Student: The target is a Pneumocystis protein annotated as containing a ribosomal protein/NADH dehydrogenase domain, and this may be just one domain of it.

Target sequence: MGRYVLPKHIKELRFHLCQISEESKNTRLFIRKAYPILKKNNPYIPVLIREALGVSPMLWVRYEYGKEENLSLEGLSVKECKERVNSLLFGT

Starting antibody Fv: VH: QVQLVQSGAEVKKPGSSVKVSCKASGGTFEDYYYSWVRQAPGQGLEWMGRINPLVDRANYAQKFQGRVTITADKSTSTAYMELSSLRSEDTAVYYCARGFDFRSGYPDVLAYWGQGTLVTVSS VL: DIQMTQSPSSVSASVGDRVTITCRASQGISKLLAWYQQTPGKAPKLLIYAASKLQSGVPSRFSGSGSGTDFTLTISSLQPEDFATYYCQQDLPQPFTFGPGTKVDIK

Co-folded model of the target and the binder:
Amino acid sequence: MGRYVLPKHIKELRFHLCQISEESKNTRLFIRKAYPILKKNNPYIPVLIREALGVSPMLWVRYEYGKEENLSLEGLSVKECKERVNSLLFGT
Amino acid sequence: QVQLVQSGAEVKKPGSSVKVSCKASGGTFEDYYYSWVRQAPGQGLEWMGRINPLVDRANYAQKFQGRVTITADKSTSTAYMELSSLRSEDTAVYYCARGFDFRSGYPDVLAYWGQGTLVTVSS
Amino acid sequence: DIQMTQSPSSVSASVGDRVTITCRASQGISKLLAWYQQTPGKAPKLLIYAASKLQSGVPSRFSGSGSGTDFTLTISSLQPEDFATYYCQQDLPQPFTFGPGTKVDIK
Repeated sequence: MGRYVLPKHIKELRFHLCQISEESKNTRLFIRKAYPILKKNNPYIPVLIREALGVSPMLWVRYEYGKEENLSLEGLSVKECKERVNSLLFGT
Repeated sequence: QVQLVQSGAEVKKPGSSVKVSCKASGGTFEDYYYSWVRQAPGQGLEWMGRINPLVDRANYAQKFQGRVTITADKSTSTAYMELSSLRSEDTAVYYCARGFDFRSGYPDVLAYWGQGTLVTVSS
Repeated sequence: DIQMTQSPSSVSASVGDRVTITCRASQGISKLLAWYQQTPGKAPKLLIYAASKLQSGVPSRFSGSGSGTDFTLTISSLQPEDFATYYCQQDLPQPFTFGPGTKVDIK
């Protein structure tokens, strides 16, 4: 796992996913690995995990002035989740 | 209605630079990625990079790293691509493209395209 | 970088034919695959994103399928305006690479 030191412009992360679905399985596994690192390295940035039955997995990033960006994590492996999340958070 | 209008064709000498503009209308300018894709004559499409105008962060394909600069001006709703140290193999049509809205879940899909700008690099 | 390949490189077909174009990624990209149509002298136009989602305004004769490394674009009944070059593109890891294109010509 990377170090996940977030850029200053990121104000909040929100993961949405189903707690039990196969569609969200790899998202749950990714979050289990990434969440401790995110909180350790960014203790003042909220990282919210919103679970609901039937919800497709996604990540929301909130910026200043109510601006937000969303990425679908549907169907991704843990490695693919890492790649797509890194693109959103770090532009890579 | 979405529209991306690019600057006109250019003829450049090797070693010089070119800067292509892309004026966007439709929606809020900073809610989308703006990407640059080129196409050499008779060839396929090549992704060069994109910019997030909201946070002013650009990313480039490694092939172009160090030669390309992608910028955006929110006040004029215009994205720019500058390519330096031009060579004859840089002769191509350069397209700007806009993604879906940042809230779509698929912001890097190239939903709308400019008309293209021919850049010819010749001695 | 993910290498994208397409098959066939070209196809000759008649109006009304069913045309299937394939795209393959050098590593798994889930469903993060888009298809574009380009007629000569024009910019590409988005047809399909996320492997199977039809862009607004695109006729329903276009469909896409696949996941992982193998993807298809199908035109169920070819129309005169469909003679063009078709490109796939992955949008999972940067750089977001395109396939080399498949040219669909009139027979």

Where is the site?

Tutor: Numbering each chain sequentially, it spans the target's strand residues W60, Y63 and K67 to S72, a loop, and a helix running from around K79 toward the C-terminus. The heavy chain covers the strands and the helix's end, and the light chain lies along the helix. Every structure and every rise, fall or tie in affinity here is computed, not measured.

Student: What happens with heavy L54M and F102E plus light S30H?

Tutor: Predicted affinity decreases sharply. Heavy F102 rests against target E69 and pairs its backbone with N70; glutamate loses both contacts, plausibly repelled by E69. Heavy M54 keeps the leucine's partners, while light H30 shifts a hydrogen bond from target G75's backbone to E74's.

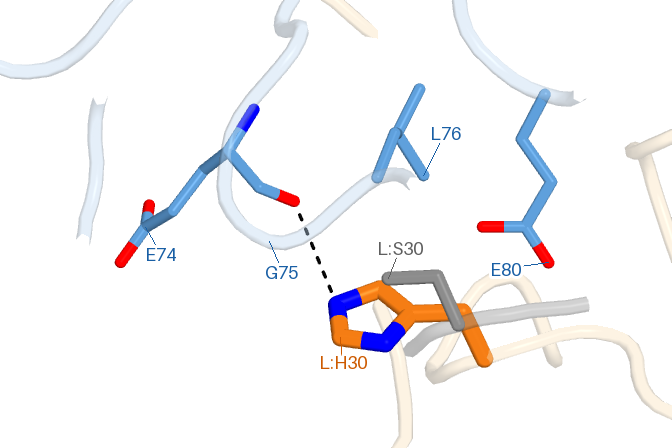
Light S30H near target E74, G75 and L76, with the old side chain gray, the new one orange and target residues blue. Here and below, any dashes link polar atoms that lie close in one sampled model; only those that persist from model to model count as bonds in the text.

Student: And heavy R57I with light G28A and L32M?

Tutor: The modelled interaction gets much weaker. Heavy R57, in CDR-H2, hydrogen-bonds to the backbone of target L88 and L89, whereas isoleucine touches H9 instead. Light A28 still only grazes target E80, and M32 stays against R84. The contacts don't establish which change is costly.

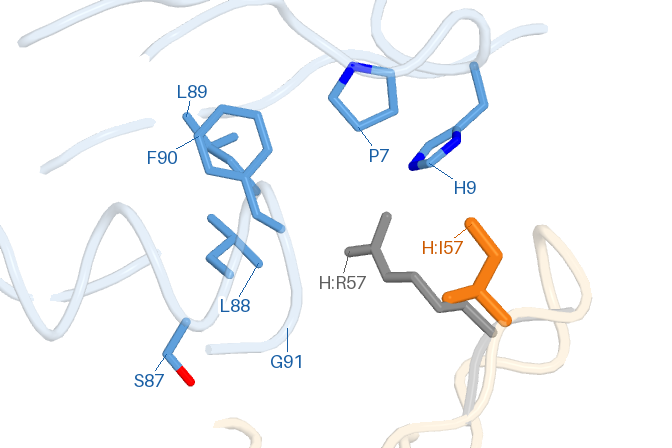
Heavy R57I with target H9, L88 and L89.

Student: What about heavy R103M and P107G with light Q94V?

Tutor: Predicted affinity is essentially unchanged. Heavy M103 still meets target W60, but G107 gives up the proline's contact with L71. Light V94 trades side-chain hydrogen bonds for packing against target S87, G91 and T92, and bonds to S87 through its backbone. Gains and losses may cancel, so we stay with the starting design.

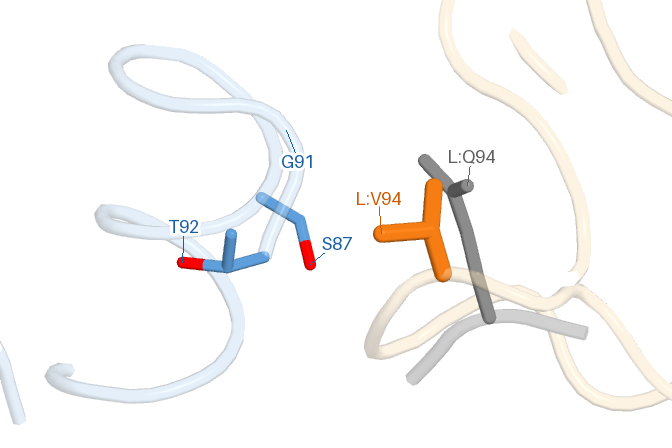
Light Q94V beside target S87, G91 and T92.

Student: How do heavy V55I and R57L fare?

Tutor: Predicted affinity increases, making this the best design so far. Heavy I55 keeps target H9 and Y63, with a little more hydrophobic surface to offer. Heavy L57 touches target P7 and abandons the arginine's hydrogen bonds, so those appear dispensable. Light Q27 also gains a hydrogen bond to target E83. Both mutations carry forward.

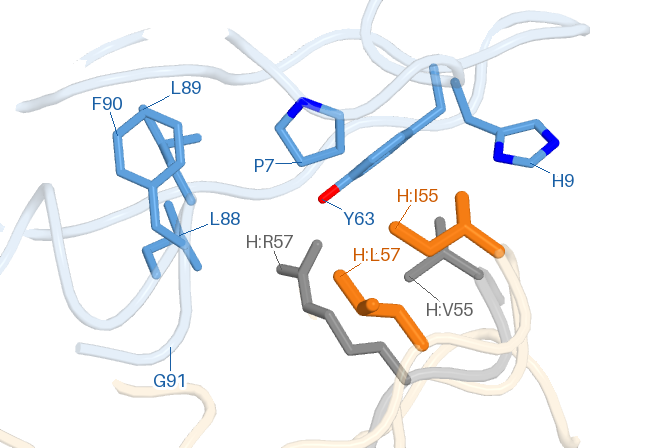
Heavy V55I and R57L with target P7, H9 and Y63.

Student: From there, what about heavy L54N and R103F with light L32F?

Tutor: Predicted affinity is far lower, and the complex cannot be modelled reliably. The original residues lie against target Y63 and K67 (heavy L54), W60 (heavy R103) and R84 (light L32), but what replaces those contacts is unknown.

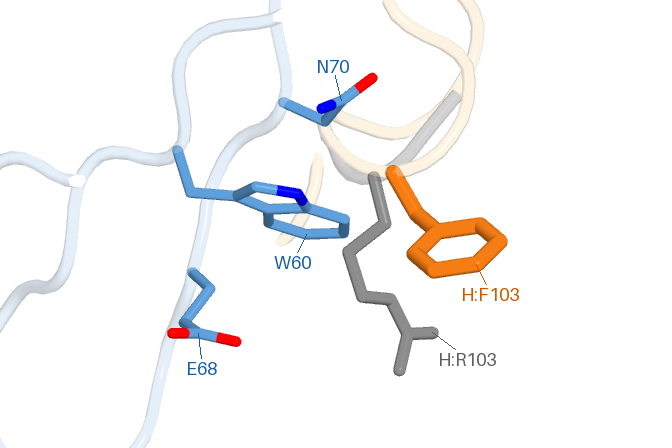
Heavy R103F, laid onto the earlier design's pose, near target W60, E68 and N70.

Student: Suppose we take heavy N59F with light I29N and S30I?

Tutor: The modelled interaction weakens greatly, and the antibody's placement is uncertain. Heavy N59 normally touches target G91, and light I29 skims E80. Isoleucine lacks the hydroxyl that light S30 offers to target G75's backbone, though that is only one possible cause.

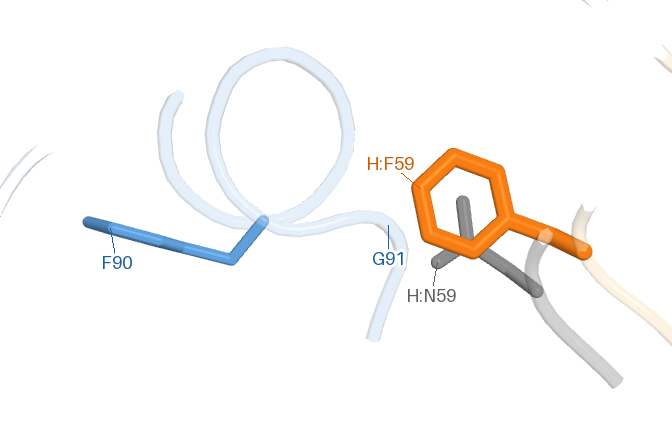
Heavy N59F near target F90 and G91.

Student: And heavy L54V, G105N and Y106W?

Tutor: Predicted affinity decreases steeply, with no trustworthy structure. Heavy G105, in CDR-H3, uses its backbone to hydrogen-bond with target N70, S72 and R84, so a side chain might disrupt that close approach. The mutant also enlarges heavy Y106 beside target S72 and shortens heavy L54 beside Y63 and K67.

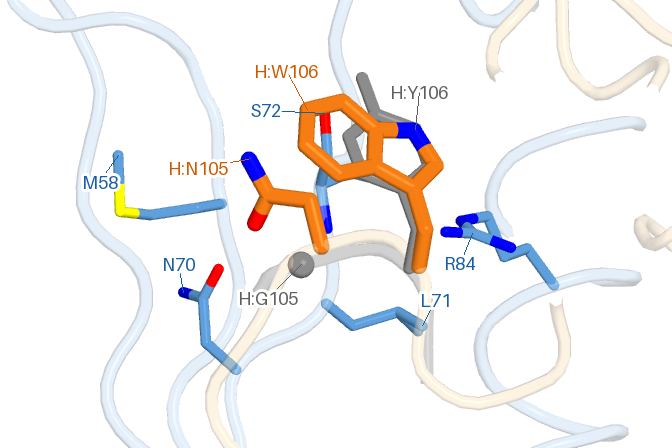
Heavy G105N and Y106W, overlaid on the earlier pose, with target N70, S72 and R84.

Student: What do heavy L54N and light L32F do as a pair?

Tutor: Predicted affinity is much lower, and the binding arrangement is unresolved. So heavy R103F isn't needed for such a drop. Either the polar residue by target Y63 and K67 or the bulky ring by R84 could be responsible.

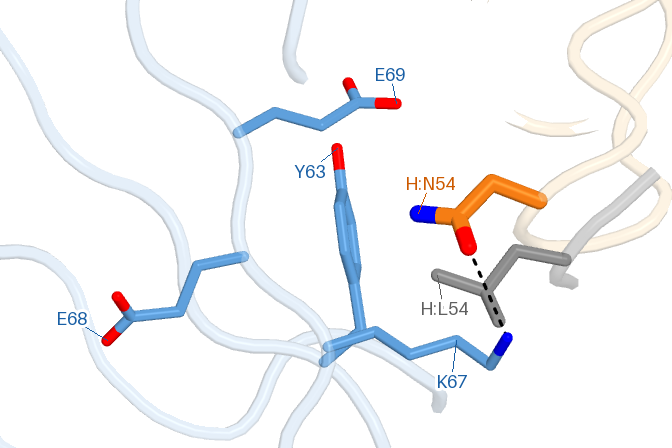
Heavy L54N near target Y63 and K67.

Student: How about heavy L54P and G105D with light L92I?

Tutor: The modelled interaction gets far weaker, without a dependable pose to inspect. Aspartate replaces the glycine hugging target N70 and S72, proline may strain CDR-H2 near K67, and isoleucine reshapes the light side chain lying against target E80 and R84. Their effects can't be separated.

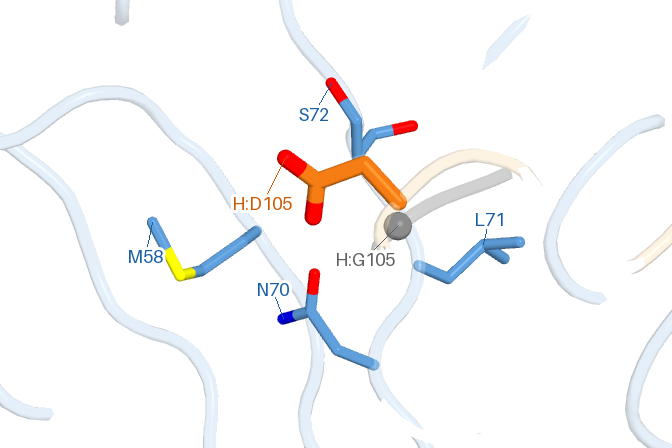
Heavy G105D, placed on the earlier pose, with target N70, L71 and S72.

Student: And heavy N59V and G105E with light S30F?

Tutor: There is a large decrease in predicted affinity, and the new contacts are uncertain. Heavy 105 again acquires a side chain, light 30 loses its hydroxyl by target G75, and heavy 59 turns nonpolar by G91. Suspicion of heavy 105 grows, without proof.

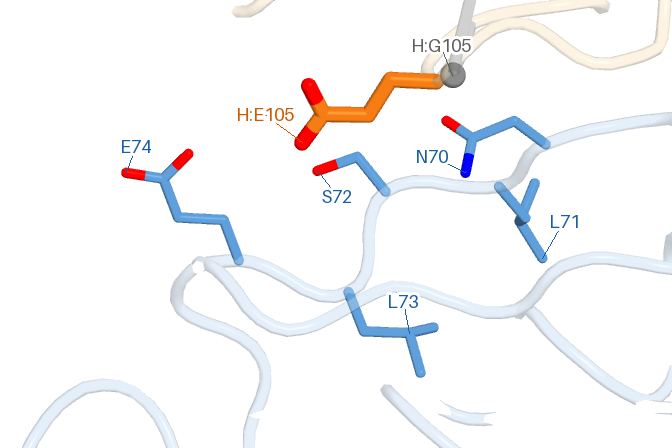
Heavy G105E, superimposed on the earlier pose, near target N70, S72 and E74.

Student: What about pairing heavy R103F with light L32F?

Tutor: Predicted affinity drops heavily, leaving the docking in doubt. The rings replace residues touching target W60 and R84. Every mutant containing light L32F behaves this way, which suggests that the space beside R84 doesn't suit phenylalanine.

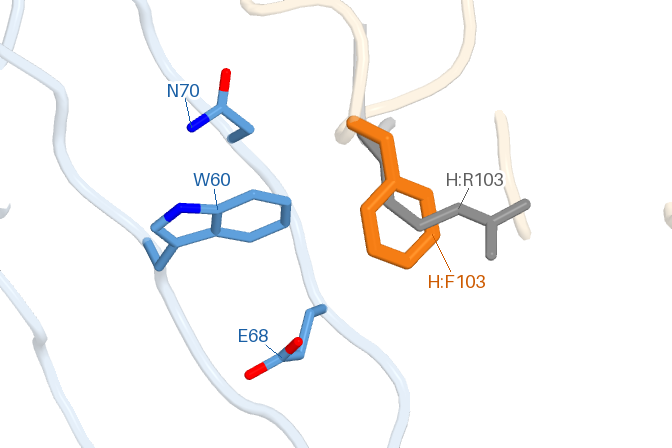
Heavy R103F, set on the earlier pose, with target W60, E68 and N70.

Student: What comes of heavy F102Y and light L92K?

Tutor: The modelled interaction is much weaker, and its geometry unreliable. Tyrosine adds a hydroxyl to the ring against target E69. Lysine brings positive charge where light L92 meets target E80 and R84, so it might be repelled by R84 as well as drawn to E80.

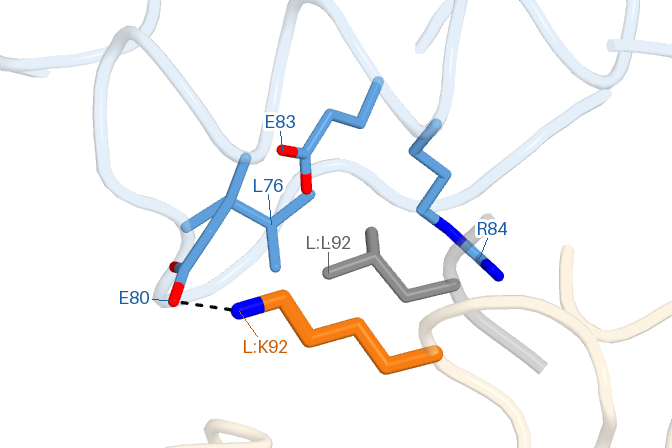
Light L92K among target E80, E83 and R84.

Student: And heavy I55F with light I29H and L92E?

Tutor: Predicted affinity falls a long way, with no clear placement. Phenylalanine may crowd target H9 and Y63, and histidine could disturb CDR-L1 near E80. Either charge at light 92 now accompanies a loss, hinting that the nonpolar stems of target E80 and R84 favor a hydrophobic neighbor.

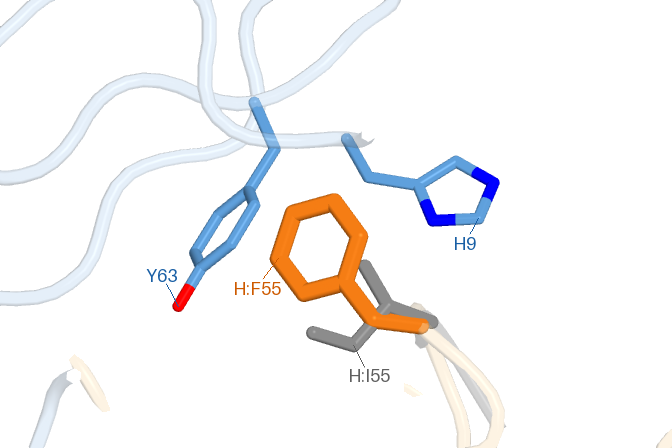
Heavy I55F, laid over the earlier pose, beside target H9 and Y63.

Student: What happens with heavy L54N and light P93I?

Tutor: The modelled interaction gets stronger, and both mutations join the best design so far. Light P93 only brushes target E83 and S87, whereas isoleucine settles against E83, plausibly along its carbon stem. Heavy N54 keeps target K67 and releases Y63, while light S30 and L32 gain contact with L76. Since asparagine is tolerated here, light L32F looks likelier to explain the earlier losses involving L54N.

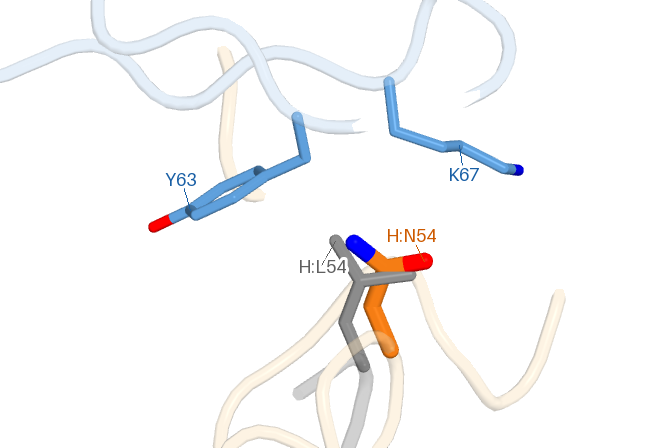
Heavy L54N with target Y63 and K67.

Student: Building on that, what about heavy R103E and light L92M?

Tutor: Predicted affinity is far lower. Yet heavy E103 still touches target W60, and light M92 keeps E80 and R84, adding a backbone hydrogen bond to R84. Light L32 loses target L76, but the contacts explain little. Repulsion between the new glutamate and nearby target E68 is one possibility.

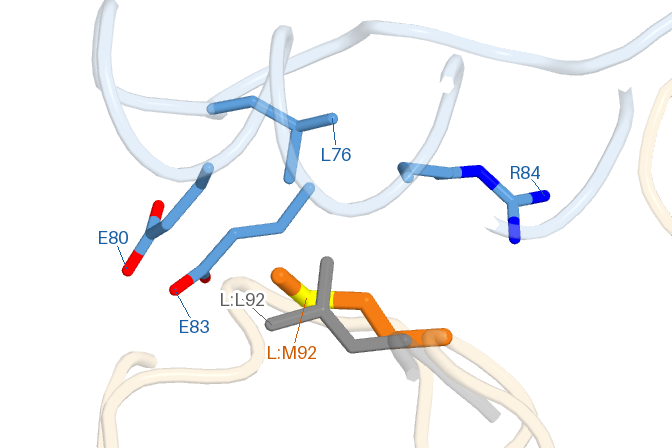
Light L92M with target L76, E80 and R84.

Student: And heavy N59H, R103F and V109P?

Tutor: Predicted affinity is higher, and all three enter the best design so far. Heavy F103 lies against target E68 as well as W60, a natural partner for an aromatic ring, and its backbone bonds to N70. Heavy H59 reaches target F90 and G91, where asparagine only grazed G91. Position 109 makes no lasting target contact either way.

Heavy D108 also gains a salt bridge to target R84, and heavy N52 a hydrogen bond to E69, while heavy D31 loses its bridge to K67. No single mutation can take the credit.

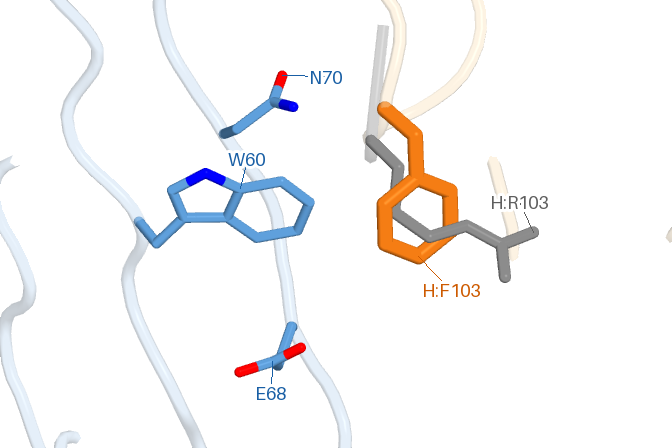
Heavy R103F against target W60, E68 and N70.

Student: How do heavy F103V, G105L and Y106S compare with that?

Tutor: Predicted affinity decreases greatly. Heavy V103 keeps target W60 and N70 but loses E68, and S106 leaves S72. Heavy L105 forfeits the glycine's backbone hydrogen bonds, and heavy D108's salt bridge disappears. This fits the idea that CDR-H3 needs glycine to lie close against the strand.

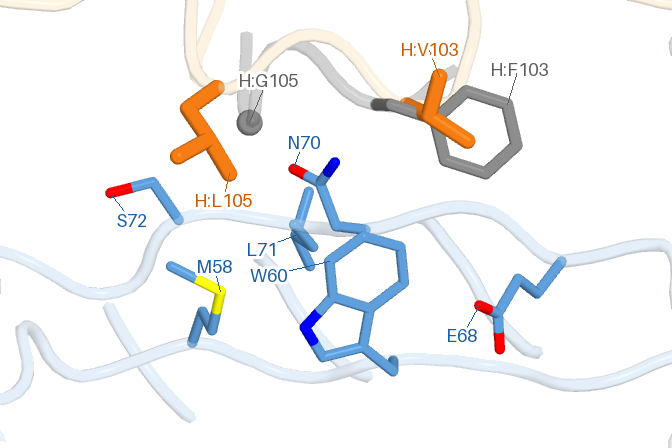
Heavy F103V and G105L near target W60, E68, N70 and S72.

Student: And heavy Y33F with F103L?

Tutor: The modelled interaction gets weaker. Heavy L103 preserves the phenylalanine's contacts, but F33, in CDR-H1, lacks the hydroxyl that bonds to target E69 and touches L88 instead. That lost bond is a plausible cause, although leucine could also fit less snugly. Heavy D31 regains its bridge to target K67 without making up the difference.

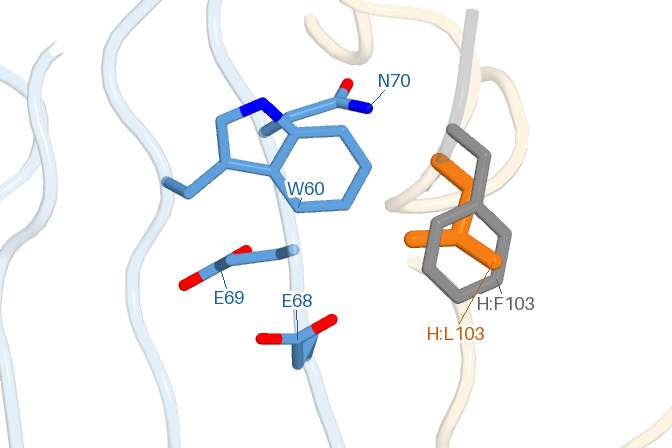
Heavy F103L with target W60, E68 and N70.

Student: Which design is best overall?

Tutor: The one carrying heavy L54N, V55I, R57L, N59H, R103F and V109P with light P93I. Its predicted affinity is far higher than the starting design's, and its interface is confidently modelled.

Final sequence: VH: QVQLVQSGAEVKKPGSSVKVSCKASGGTFEDYYYSWVRQAPGQGLEWMGRINPNIDLAHYAQKFQGRVTITADKSTSTAYMELSSLRSEDTAVYYCARGFDFFSGYPDPLAYWGQGTLVTVSS VL: DIQMTQSPSSVSASVGDRVTITCRASQGISKLLAWYQQTPGKAPKLLIYAASKLQSGVPSRFSGSGSGTDFTLTISSLQPEDFATYYCQQDLIQPFTFGPGTKVDIK

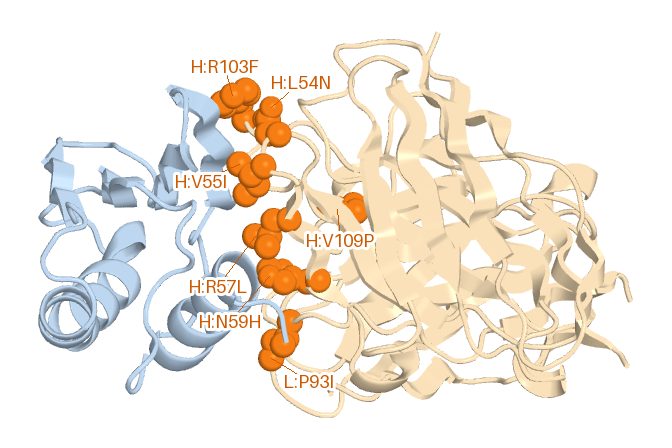
The final complex, with the target pale blue, the binder pale orange and side chains differing from the start as orange spheres.

Student: So what does this target want from a binder?

Tutor: Along the strands, the predictions favor glycine at heavy 105 for backbone bonding to target N70, S72 and R84, with aromatic heavy F102, F103 and Y106 against E69, W60 and S72. Target E69 suits hydrogen-bond donors such as heavy Y33 and N52, and Y63 suits aliphatic heavy I55.

Along the helix and adjoining loop, they favor aliphatic light L32, L92 and I93 over target L76, E80, E83 and R84. Heavy D108 pairs with R84's charge, heavy H59 covers F90 and G91, and polar light S30 and Q94 bond to G75 and S87.

They disfavor side chains at heavy 105, glutamate at heavy 102 or 103, removing heavy Y33's hydroxyl, phenylalanine at light 32 and charge at light 92, though each of these cautions is inferred from mutations made in combination.